# Tuning a minibinder against SigV

The target is the RNA polymerase sigma factor SigV from Planctomycetaceae.

Target sequence: MDSQTLGELIDEYAQPLELYARQWSDDAADLVQTAFLKLLEEPTFPSNVKPWLYRVVRNLAFSSLRSTVRRRNREMRHFEQSENWFEHGVDSELDGEKATTVLLELDSRTREVIVAHLWGTLTFEEIAELTHSSSSTVHRRYQNGIQQLRKKLGLSCPTTE

Starting binder sequence: MRKLSEKERKKIFNKAIKIIMLGIALNPDEDLEEVIRKVYKKLYREGYVDDWEEFKEFALKNV

Structure prediction before any mutation:
Amino acid sequence: MDSQTLGELIDEYAQPLELYARQWSDDAADLVQTAFLKLLEEPTFPSNVKPWLYRVVRNLAFSSLRSTVRRRNREMRHFEQSENWFEHGVDSELDGEKATTVLLELDSRTREVIVAHLWGTLTFEEIAELTHSSSSTVHRRYQNGIQQLRKKLGLSCPTTE
Amino acid sequence: MRKLSEKERKKIFNKAIKIIMLGIALNPDEDLEEVIRKVYKKLYREGYVDDWEEFKEFALKNV
């Protein structure tokens, strides 16, 4: 794979992959870098790179989550223990946009679907394969999640804001 | 208007894109430019932006 193709893939997918991985890892940028390094080392490039990258990042993020939980239980690192997940999922400098906070309160399966579909641009079929679900289940989770966001944000009319 | 580094400005604009995309998903019948304008107005009131046309062009390219 030439450097122009790699640069185009990074420009297109790095930020959505980081947002996706951040659900499970404080080191999302490092995991995304690792996924691109693995892509470079593939003997045969995948026929569909986007789902492949999401699969690799998801696997790395879950492996990282399991390791972090074990380490925290042994070491009890207090400043990483209580607040890292929440703070990495929200940029508070824009004044705490309530929608982002409410997103973090959703069930993890529902949040994964919203993040992957809305910002990752994965189809419901692609998310179903990624999460070992049916596409109808994924679609229902997405719709229920959107409804929960609307309810928690108090949306009754878009013009009242 | 706040004084922002180039990195800080990029972070605010990228966060704004995520909020715009979410707003469209929450209200799919709403006009895209109006969603962008609502986000712009909030950023303007908070001192993060002052050029509507620049913000609109950035948002249209990235949404």
């Amino acid at each position: 794979m030439d450097s122009q193709t790699l640069g185009e893939l990074i420009d297109e997918y790095a930020q959505p992959l980081e947002l996706y991985a951040r659900q499970w890892s404080d080191d999302a940028a490092d995991l995304v870098q690792t996924a691109f390094l693995k892509l470079l080392e593939e003997p045969t490039f995948p026929s569909n790179v986007k789902p492949w990258l999401y699969r690799v990042v998801r696997n790395l993020a879950f492996s990282s989550l399991r390791s972090t939980v074990r380490r925290r239980n042994r070491e009890m690192r207090h400043f990483e223990q209580s607040e890292n997940w929440f703070e990495h999922g929200v940029d508070s400098e824009l004044d705490g946009e309530k929608a982002t906070t409410v997103l973090l309160e959703l069930d993890s399966r529902t949040r994964e679907v919203i993040v992957a579909h809305l910002w990752g641009t994965l189809t419901f079929e692609e998310i179903a394969e990624l999460t070992h679900s049916s596409s109808s289940t994924v679609h229902r989770r997405y719709q229920n999640g959107i409804q929960q966001l609307r309810k928690k944000l108090g949306l009754s009319c878009p013009t009242t804001e | 208007m706040r004084k922002l580094s180039e990195k800080e400005r990029k972070k605010i604009f990228n966060k704004a894109i995520k909020i715009i995309m979410l707003g469209i998903a929450l209200n799919p019948d709403e006009d895209l430019e109006e969603v962008i304008r609502k986000v712009y107005k909030k950023l303007y009131r908070e001192g993060y932006v002052d050029d509507w046309e620049e913000f609109k062009e950035f948002a249209l390219k990235n949404v």

Every structure and every effect on binding described here comes from computation, not from experiment.

## 1. Lys10Asn + Met21Leu + Leu22Val + Ala25Ile

This variant is predicted to diminish binding sharply, so the starting design remains the baseline. In that design, binder Met21 and Leu22 pack against target Leu118 and Trp119, and binder Ala25 also meets Leu118. The variant cannot be placed reliably on the target. Valine and isoleucine branch close to the backbone and may fit this hydrophobic patch poorly, though no single substitution can be blamed.

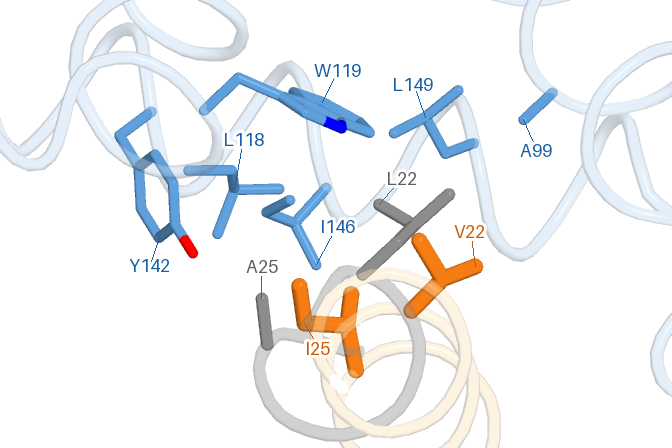
Leu22Val + Ala25Ile, with old side chains in gray, new ones in orange, and target residues including Leu118 and Trp119 in blue. Dashes in these pictures mark polar contacts in a single prediction; the description keeps to bonds found in a majority of the models.

## 2. Lys10Tyr + Ala25Arg

Predicted affinity is lower, and the pair is dropped. Binder Lys10 only grazes target Gln15 in the baseline, while binder Ala25 rests on target Leu118. A long, charged arginine plausibly suits that nonpolar neighbor less well, but the variant's position is too uncertain to tell.

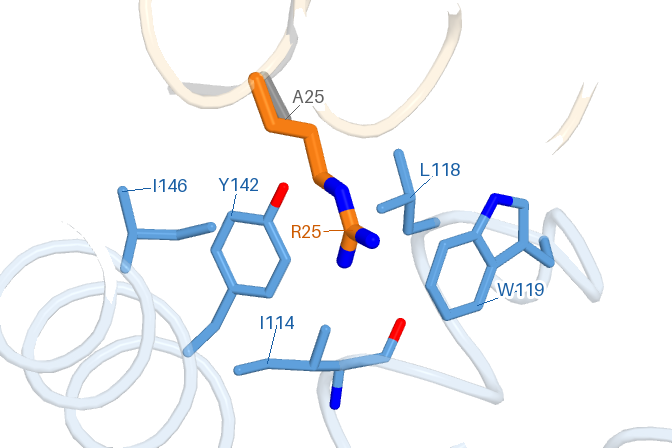
Ala25Arg, overlaid on the baseline pose, near target Leu118, Tyr142 and Ile146.

## 3. Lys11Leu + Lys18Gly

Together these substitutions are predicted to boost binding greatly, and the variant becomes the baseline. In the binder's first helix, Lys11 has no stable partner, whereas Leu11 packs against target Gln15, Glu18 and Leu19. Binder Lys18 lies against target Leu19 and Trp119, with a backbone hydrogen bond to the latter; glycine merely brushes target Leu118 and Trp119.

The binder shifts, bringing its Lys10 against target Gln15 and its Lys15 against target Leu19 and Trp85, while losing some packing farther along the helix. Leucine may supply a hydrophobic anchor while glycine makes room for the helix to settle, but their contributions cannot be separated.

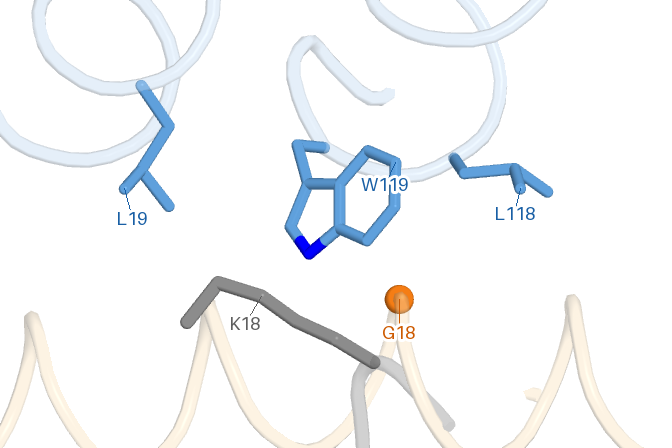
Lys18Gly beside target Leu19, Leu118 and Trp119.

## 4. Lys15Phe + Gly18Met + Ile19His + Glu46Thr

This set is predicted to impair binding severely and is discarded. In the baseline, binder Lys15 lies along target Leu19 and Trp85, and binder Ile19 meets target Gly96 and Glu97. No dependable arrangement emerges for the variant. New rings at positions 15 and 19, with a full side chain at 18, could crowd the contact face.

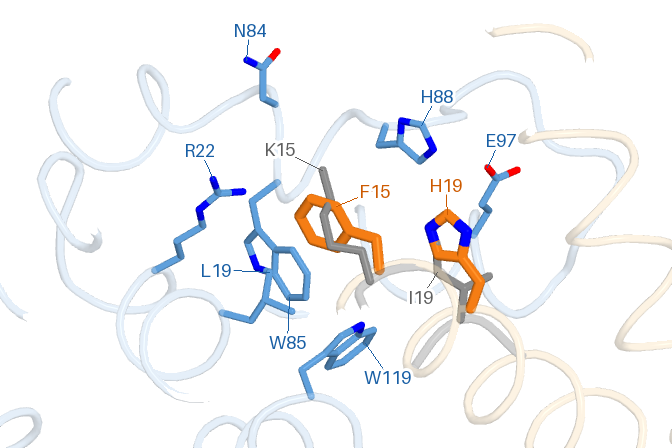
Lys15Phe + Ile19His, overlaid on the baseline pose, near target Leu19, Trp85 and Glu97.

## 5. Leu22Pro + Leu26Val

Predicted affinity is far lower, leaving the baseline in place. Binder Leu22 normally contacts target Gly96, Ala99 and Leu118, and binder Leu26 reaches target Asp95, Leu149 and Arg150. The new contacts are unresolved. Proline lacks the backbone NH needed for helical hydrogen bonding and may distort the first helix, while valine has less reach than leucine.

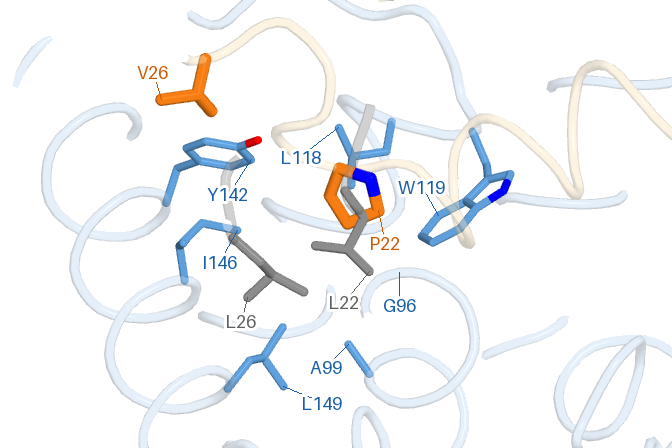
Leu22Pro + Leu26Val, overlaid on the baseline pose, near target Ala99, Leu118 and Leu149.

## 6. Leu26His + Tyr48Glu

The pair is predicted to diminish binding greatly and is not kept. Binder Tyr48, in a loop, only skims target His88, whereas binder Leu26 is well engaged. A polar histidine ring may be a poor partner for target Leu149, although the variant yields no trustworthy complex to check.

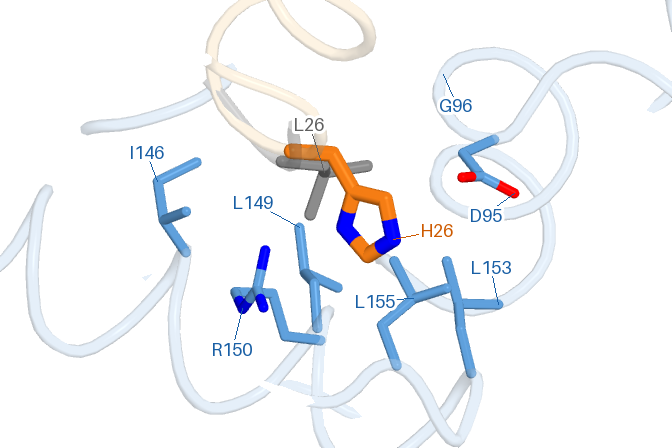
Leu26His, overlaid on the baseline pose, near target Leu149, Arg150 and Leu153.

## 7. Gly18Tyr + Leu26Glu

Predicted affinity falls far below the baseline, which stands. The model finds no convincing placement, and either substitution could be responsible. Tyrosine adds bulk where the binder passes close to target Leu118 and Trp119. Glutamate might pair with target Arg150, but it also brings charge toward the target's nonpolar Leu149 and acidic Asp95.

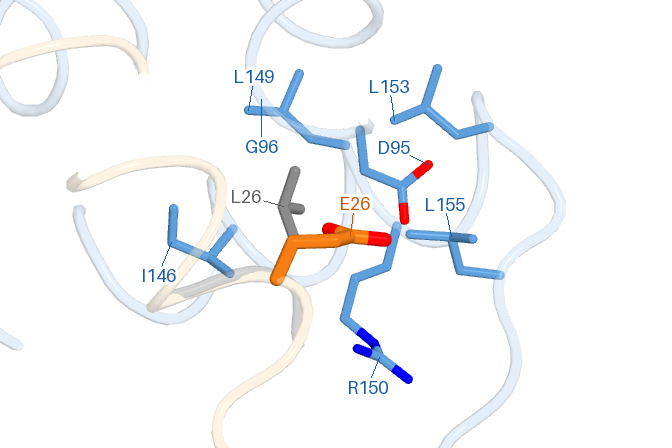
Leu26Glu, overlaid on the baseline pose, near target Asp95, Leu149 and Arg150.

## 8. Leu11Met + Asn27Gln + Asp29His + Lys42Ala

This combination is predicted to impair binding heavily and is set aside. Binder Met11 keeps target Gln15 but loses Glu18 and Leu19. In the binder's loop, Gln27 trades a hydrogen bond to target Asp95 for packing against target Leu155, and His29 remains unengaged. Binder Ala42 meets target Glu93 instead of Glu97, while binder Leu22 loses target Gly96 and Ala99. The new contacts apparently cannot offset these scattered losses.

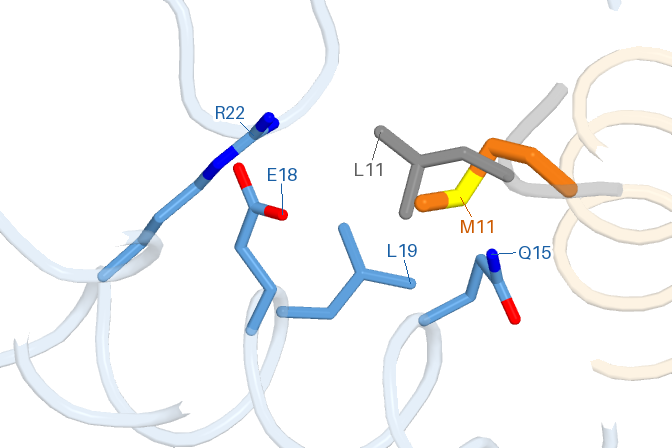
Leu11Met beside target Gln15, Glu18 and Leu19.

## 9. Leu22His + Leu26Asp

Much lower predicted affinity rules this variant out. The two binder leucines cover nonpolar surface that includes target Ala99, Leu118 and Leu149. Burying histidine and aspartate there would probably cost favorable interactions with water, though their actual contacts cannot be assigned.

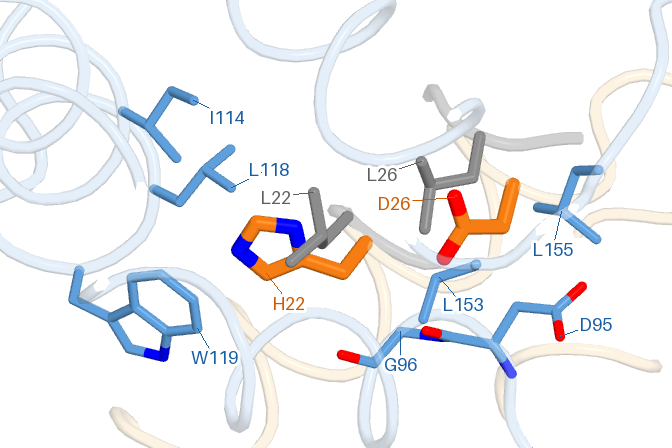
Leu22His + Leu26Asp, overlaid on the baseline pose, near target Asp95, Leu118 and Trp119.

## 10. Lys7Ala + Ile19Thr + Met21Arg + Gly23Leu

This variant is predicted to improve binding and becomes the baseline. Binder Arg21 retains methionine's packing against target Leu118 and adds a hydrogen bond to that residue's backbone. Binder Leu23 sits against target Asp95 and Gly96, where glycine hardly made contact.

Binder Ala7 is unengaged and Thr19 touches more lightly than isoleucine, while binder Leu22 exchanges target Gly96 for Trp119. The added hydrogen bond and packing may outweigh the losses, but no substitution is tested alone.

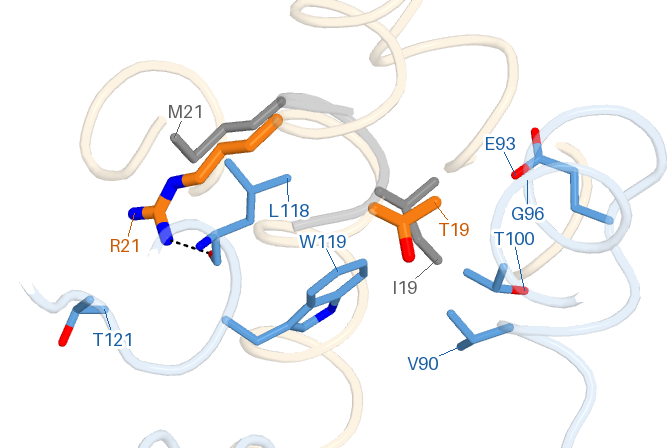
Ile19Thr + Met21Arg beside target Gly96, Leu118 and Trp119.

## 11. Asn14Arg + Lys15Ala + Ile24Leu + Lys42Arg

Predicted affinity is about the same, so the baseline is retained. Binder Arg14 still meets target Gln15, and binder Leu24 stays out of contact. Binder Ala15 removes a positive charge near target Arg22 while preserving packing against target Leu19 and a backbone hydrogen bond to target Trp119. The binder shifts, and its second helix engages target Asp95 through Arg42 and Arg45, to no evident net benefit.

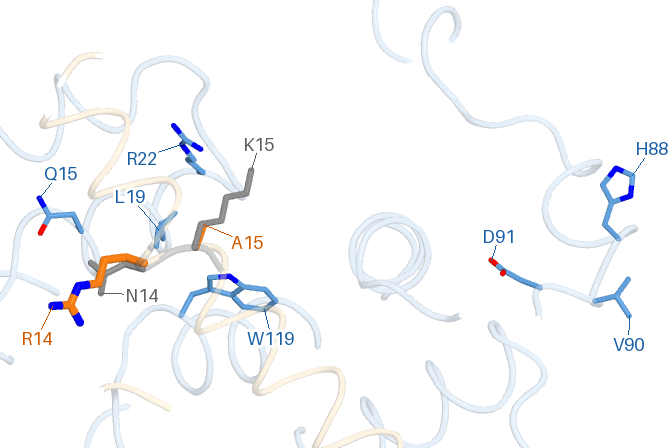
Lys15Ala + Asn14Arg beside target Gln15, Leu19 and Arg22.

## 12. Ala16Leu + Lys38Leu + Leu43Tyr + Tyr48Phe

These substitutions are predicted to diminish binding and are not adopted. Binder Tyr43 gains a hydrogen bond to target Glu97, while binder positions 16 and 48 remain off the interface. However, target Asp95 loses both its salt bridge with binder Lys38 and its packing with binder Leu23, which may cost more than the new bond returns.

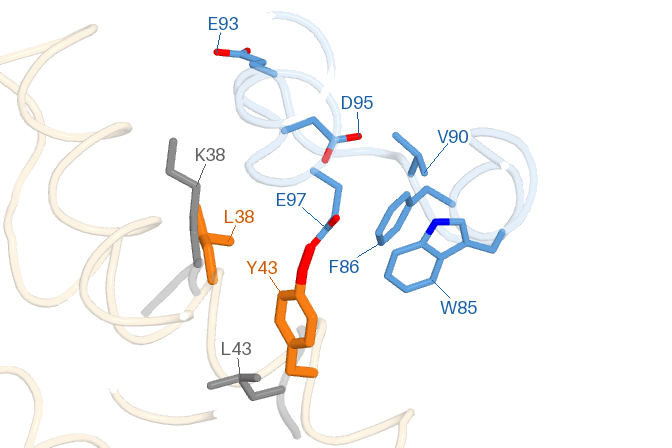
Leu43Tyr + Lys38Leu near target Asp95 and Glu97.

## 13. Asn14Tyr + Lys15Glu + Lys41Arg + Tyr48Leu

Binding is predicted to be essentially unchanged, and the baseline stays. Binder Glu15 turns a like-charge encounter with target Arg22 into a salt bridge, and binder Tyr14 reaches target Pro16 as well as Gln15. Meanwhile, binder Lys10 swaps its salt bridge with target Asp11 for a hydrogen bond to that residue's backbone. The contacts do not clearly explain why the apparent gains bring no advantage.

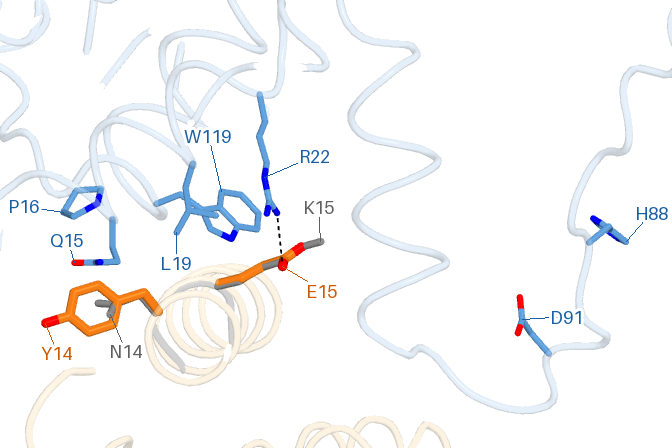
Lys15Glu + Asn14Tyr beside target Gln15, Pro16 and Arg22.

## 14. Lys10Arg + Leu11Gln

Predicted affinity is lower, so neither substitution is kept. Binder Arg10 only grazes target Asp11, where lysine forms a salt bridge. Binder Gln11 retains target Gln15 but loses Glu18 and Leu19, and binder Asn14 also comes away from Gln15. Keeping the positive charge does not preserve the salt bridge here, and polar glutamine seems a poor stand-in for leucine.

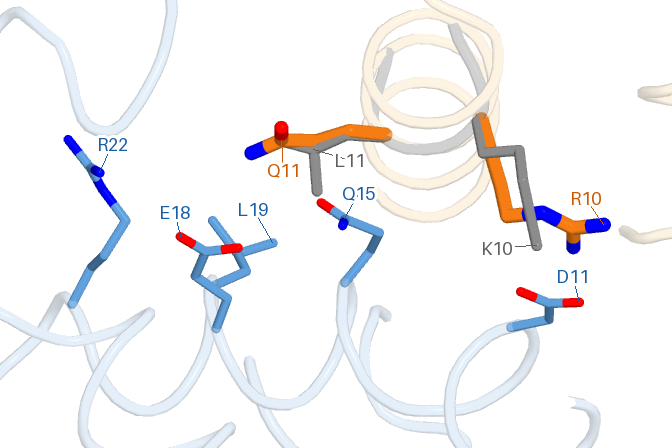
Leu11Gln + Lys10Arg beside target Asp11, Gln15 and Leu19.

## 15. Leu26Gln + Glu46Asp

This pair is predicted to impair binding severely and is rejected. Binder Gln26 keeps both the packing and the backbone hydrogen bond with target Arg150, but loses target Leu149. Binder Asp46 makes only glancing contact with target Gly89. Lost hydrophobic packing at position 26 is the likelier cause, consistent with the other variants that replace this leucine.

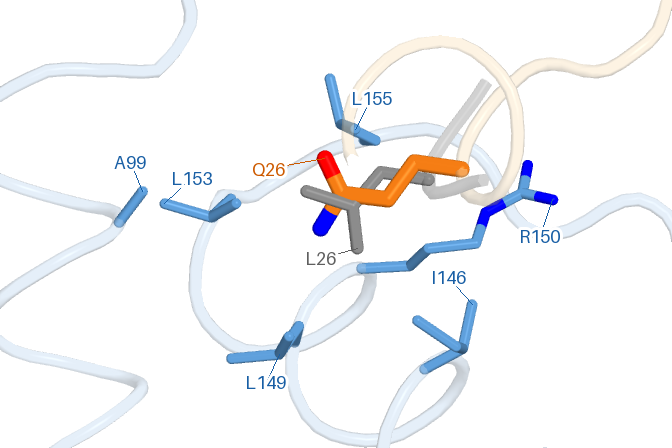
Leu26Gln beside target Ile146, Leu149 and Arg150.

## 16. Lys10His + Leu22Asn + Lys38Asn + Val39Asn

Predicted affinity is much lower, and the baseline holds. The variant removes the binder lysines that pair with target Asp11 and Asp95, along with the leucine lying against target Ala99, Leu118 and Trp119. Its own placement is uncertain, but losing charge pairing and hydrophobic packing together is a plausible explanation.

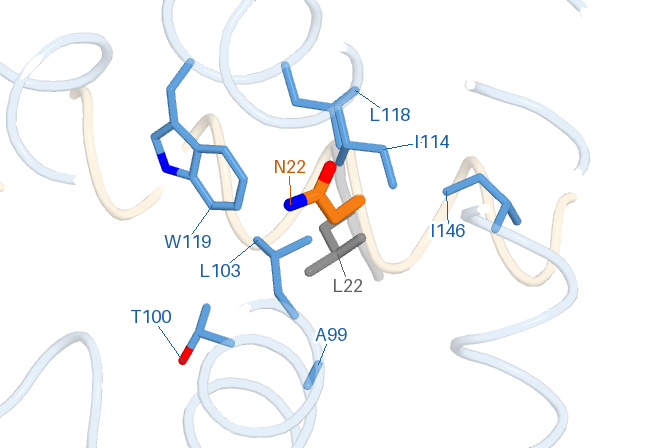
Leu22Asn, overlaid on the baseline pose, near target Ala99, Leu118 and Trp119.

## 17. Asn14Ile + Lys15Glu + Leu22Tyr + Lys42Pro

The variant is predicted to diminish binding sharply and is dropped. Binder Ile14 adds target Pro16 and Leu19, binder Glu15 pairs with target Arg22, and binder Tyr22 extends to target Leu149. Yet the binder shifts, losing its backbone hydrogen bond to target Trp119 and some packing by its own Leu11, Arg21 and Leu23. Tyrosine may be too large for its site, and proline may disturb the second helix.

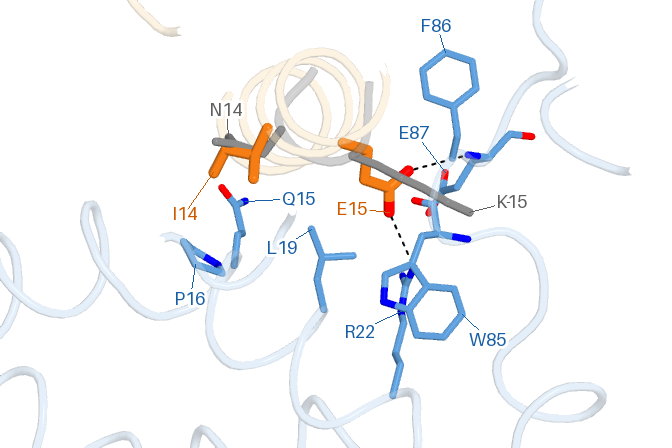
Lys15Glu + Asn14Ile beside target Pro16, Leu19 and Arg22.

## 18. Lys15Ala + Lys42Arg

Predicted affinity holds roughly level, and the baseline is unchanged. Binder Ala15 again preserves packing against target Leu19 and the backbone hydrogen bond to target Trp119, suggesting that lysine's long side chain is dispensable. Binder Arg42 gains contact with target Asp95 and Glu97 but, as in variant 11, the combination offers no net gain.

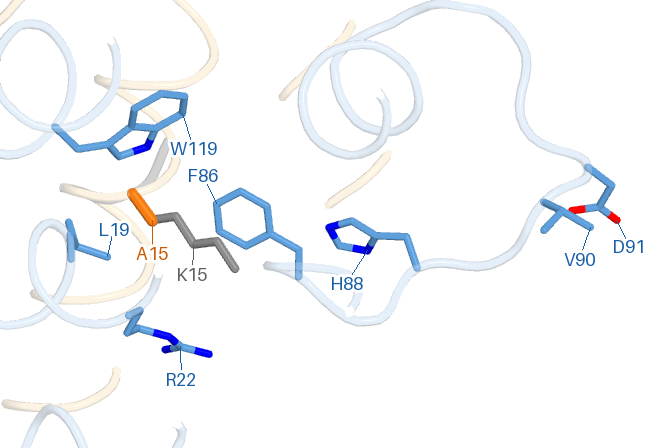
Lys15Ala beside target Leu19, Arg22 and Trp119.

## 19. Leu11Gln + Lys38Leu

These substitutions are predicted to impair binding and are not carried forward. Binder Gln11 again loses target Glu18 and Leu19, and binder Lys10 and Asn14 no longer pack against target Gln15. Binder Leu38 touches target Asp95 but cannot form lysine's salt bridge. Either loss could contribute, echoing variants 12 and 14.

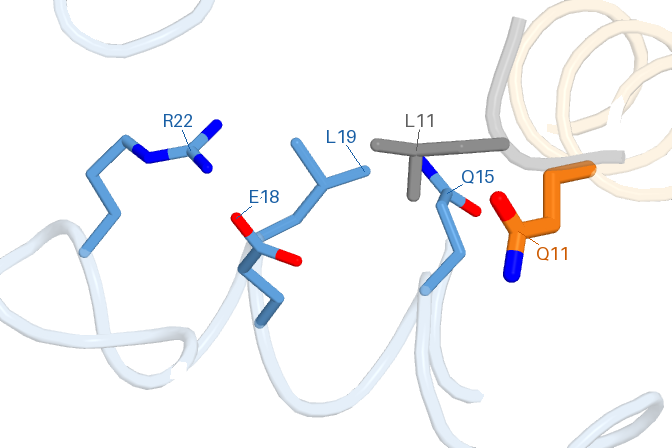
Leu11Gln beside target Gln15, Glu18 and Leu19.

## The resulting design

Variant 10 is the best overall, with far higher predicted affinity than the start and a confidently modelled interface. It carries Lys7Ala + Lys11Leu + Lys18Gly + Ile19Thr + Met21Arg + Gly23Leu.

Final binder sequence: MRKLSEAERKLIFNKAIGTIRLLIALNPDEDLEEVIRKVYKKLYREGYVDDWEEFKEFALKNV

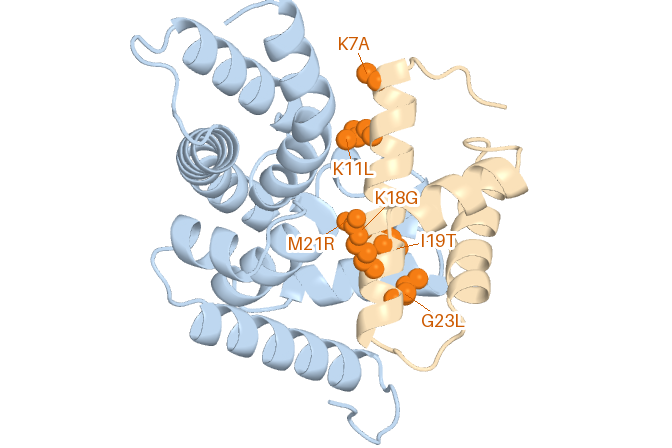
The final complex, with the target in pale blue, the binder in pale orange, and side chains that differ from the start as orange spheres.

## What SigV wants from a binder

The predictions favor a first helix anchored by leucines: binder Leu11 against target Gln15, Glu18 and Leu19; binder Leu22 against target Ala99, Leu118 and Trp119; and binder Leu26 against target Leu149 and Arg150. Every variant replacing one of them has lower predicted affinity, although each also carries other substitutions.

Around these anchors, the favored binder has a tiny Gly18 near target Trp119, an Arg21 that hydrogen-bonds to the backbone of target Leu118, and a Leu23 that packs against target Asp95 and Gly96. Binder lysines at 10 and 38 complement target Asp11 and Asp95. Binder positions 14 and 15 tolerate varied chemistry, and 42 accepts arginine.

The predictions argue against polar, charged or differently shaped replacements for the anchoring leucines, bulk at binder position 18, and proline within either helix. Extra contacts at the edges appear to be worth less than keeping the first helix well seated.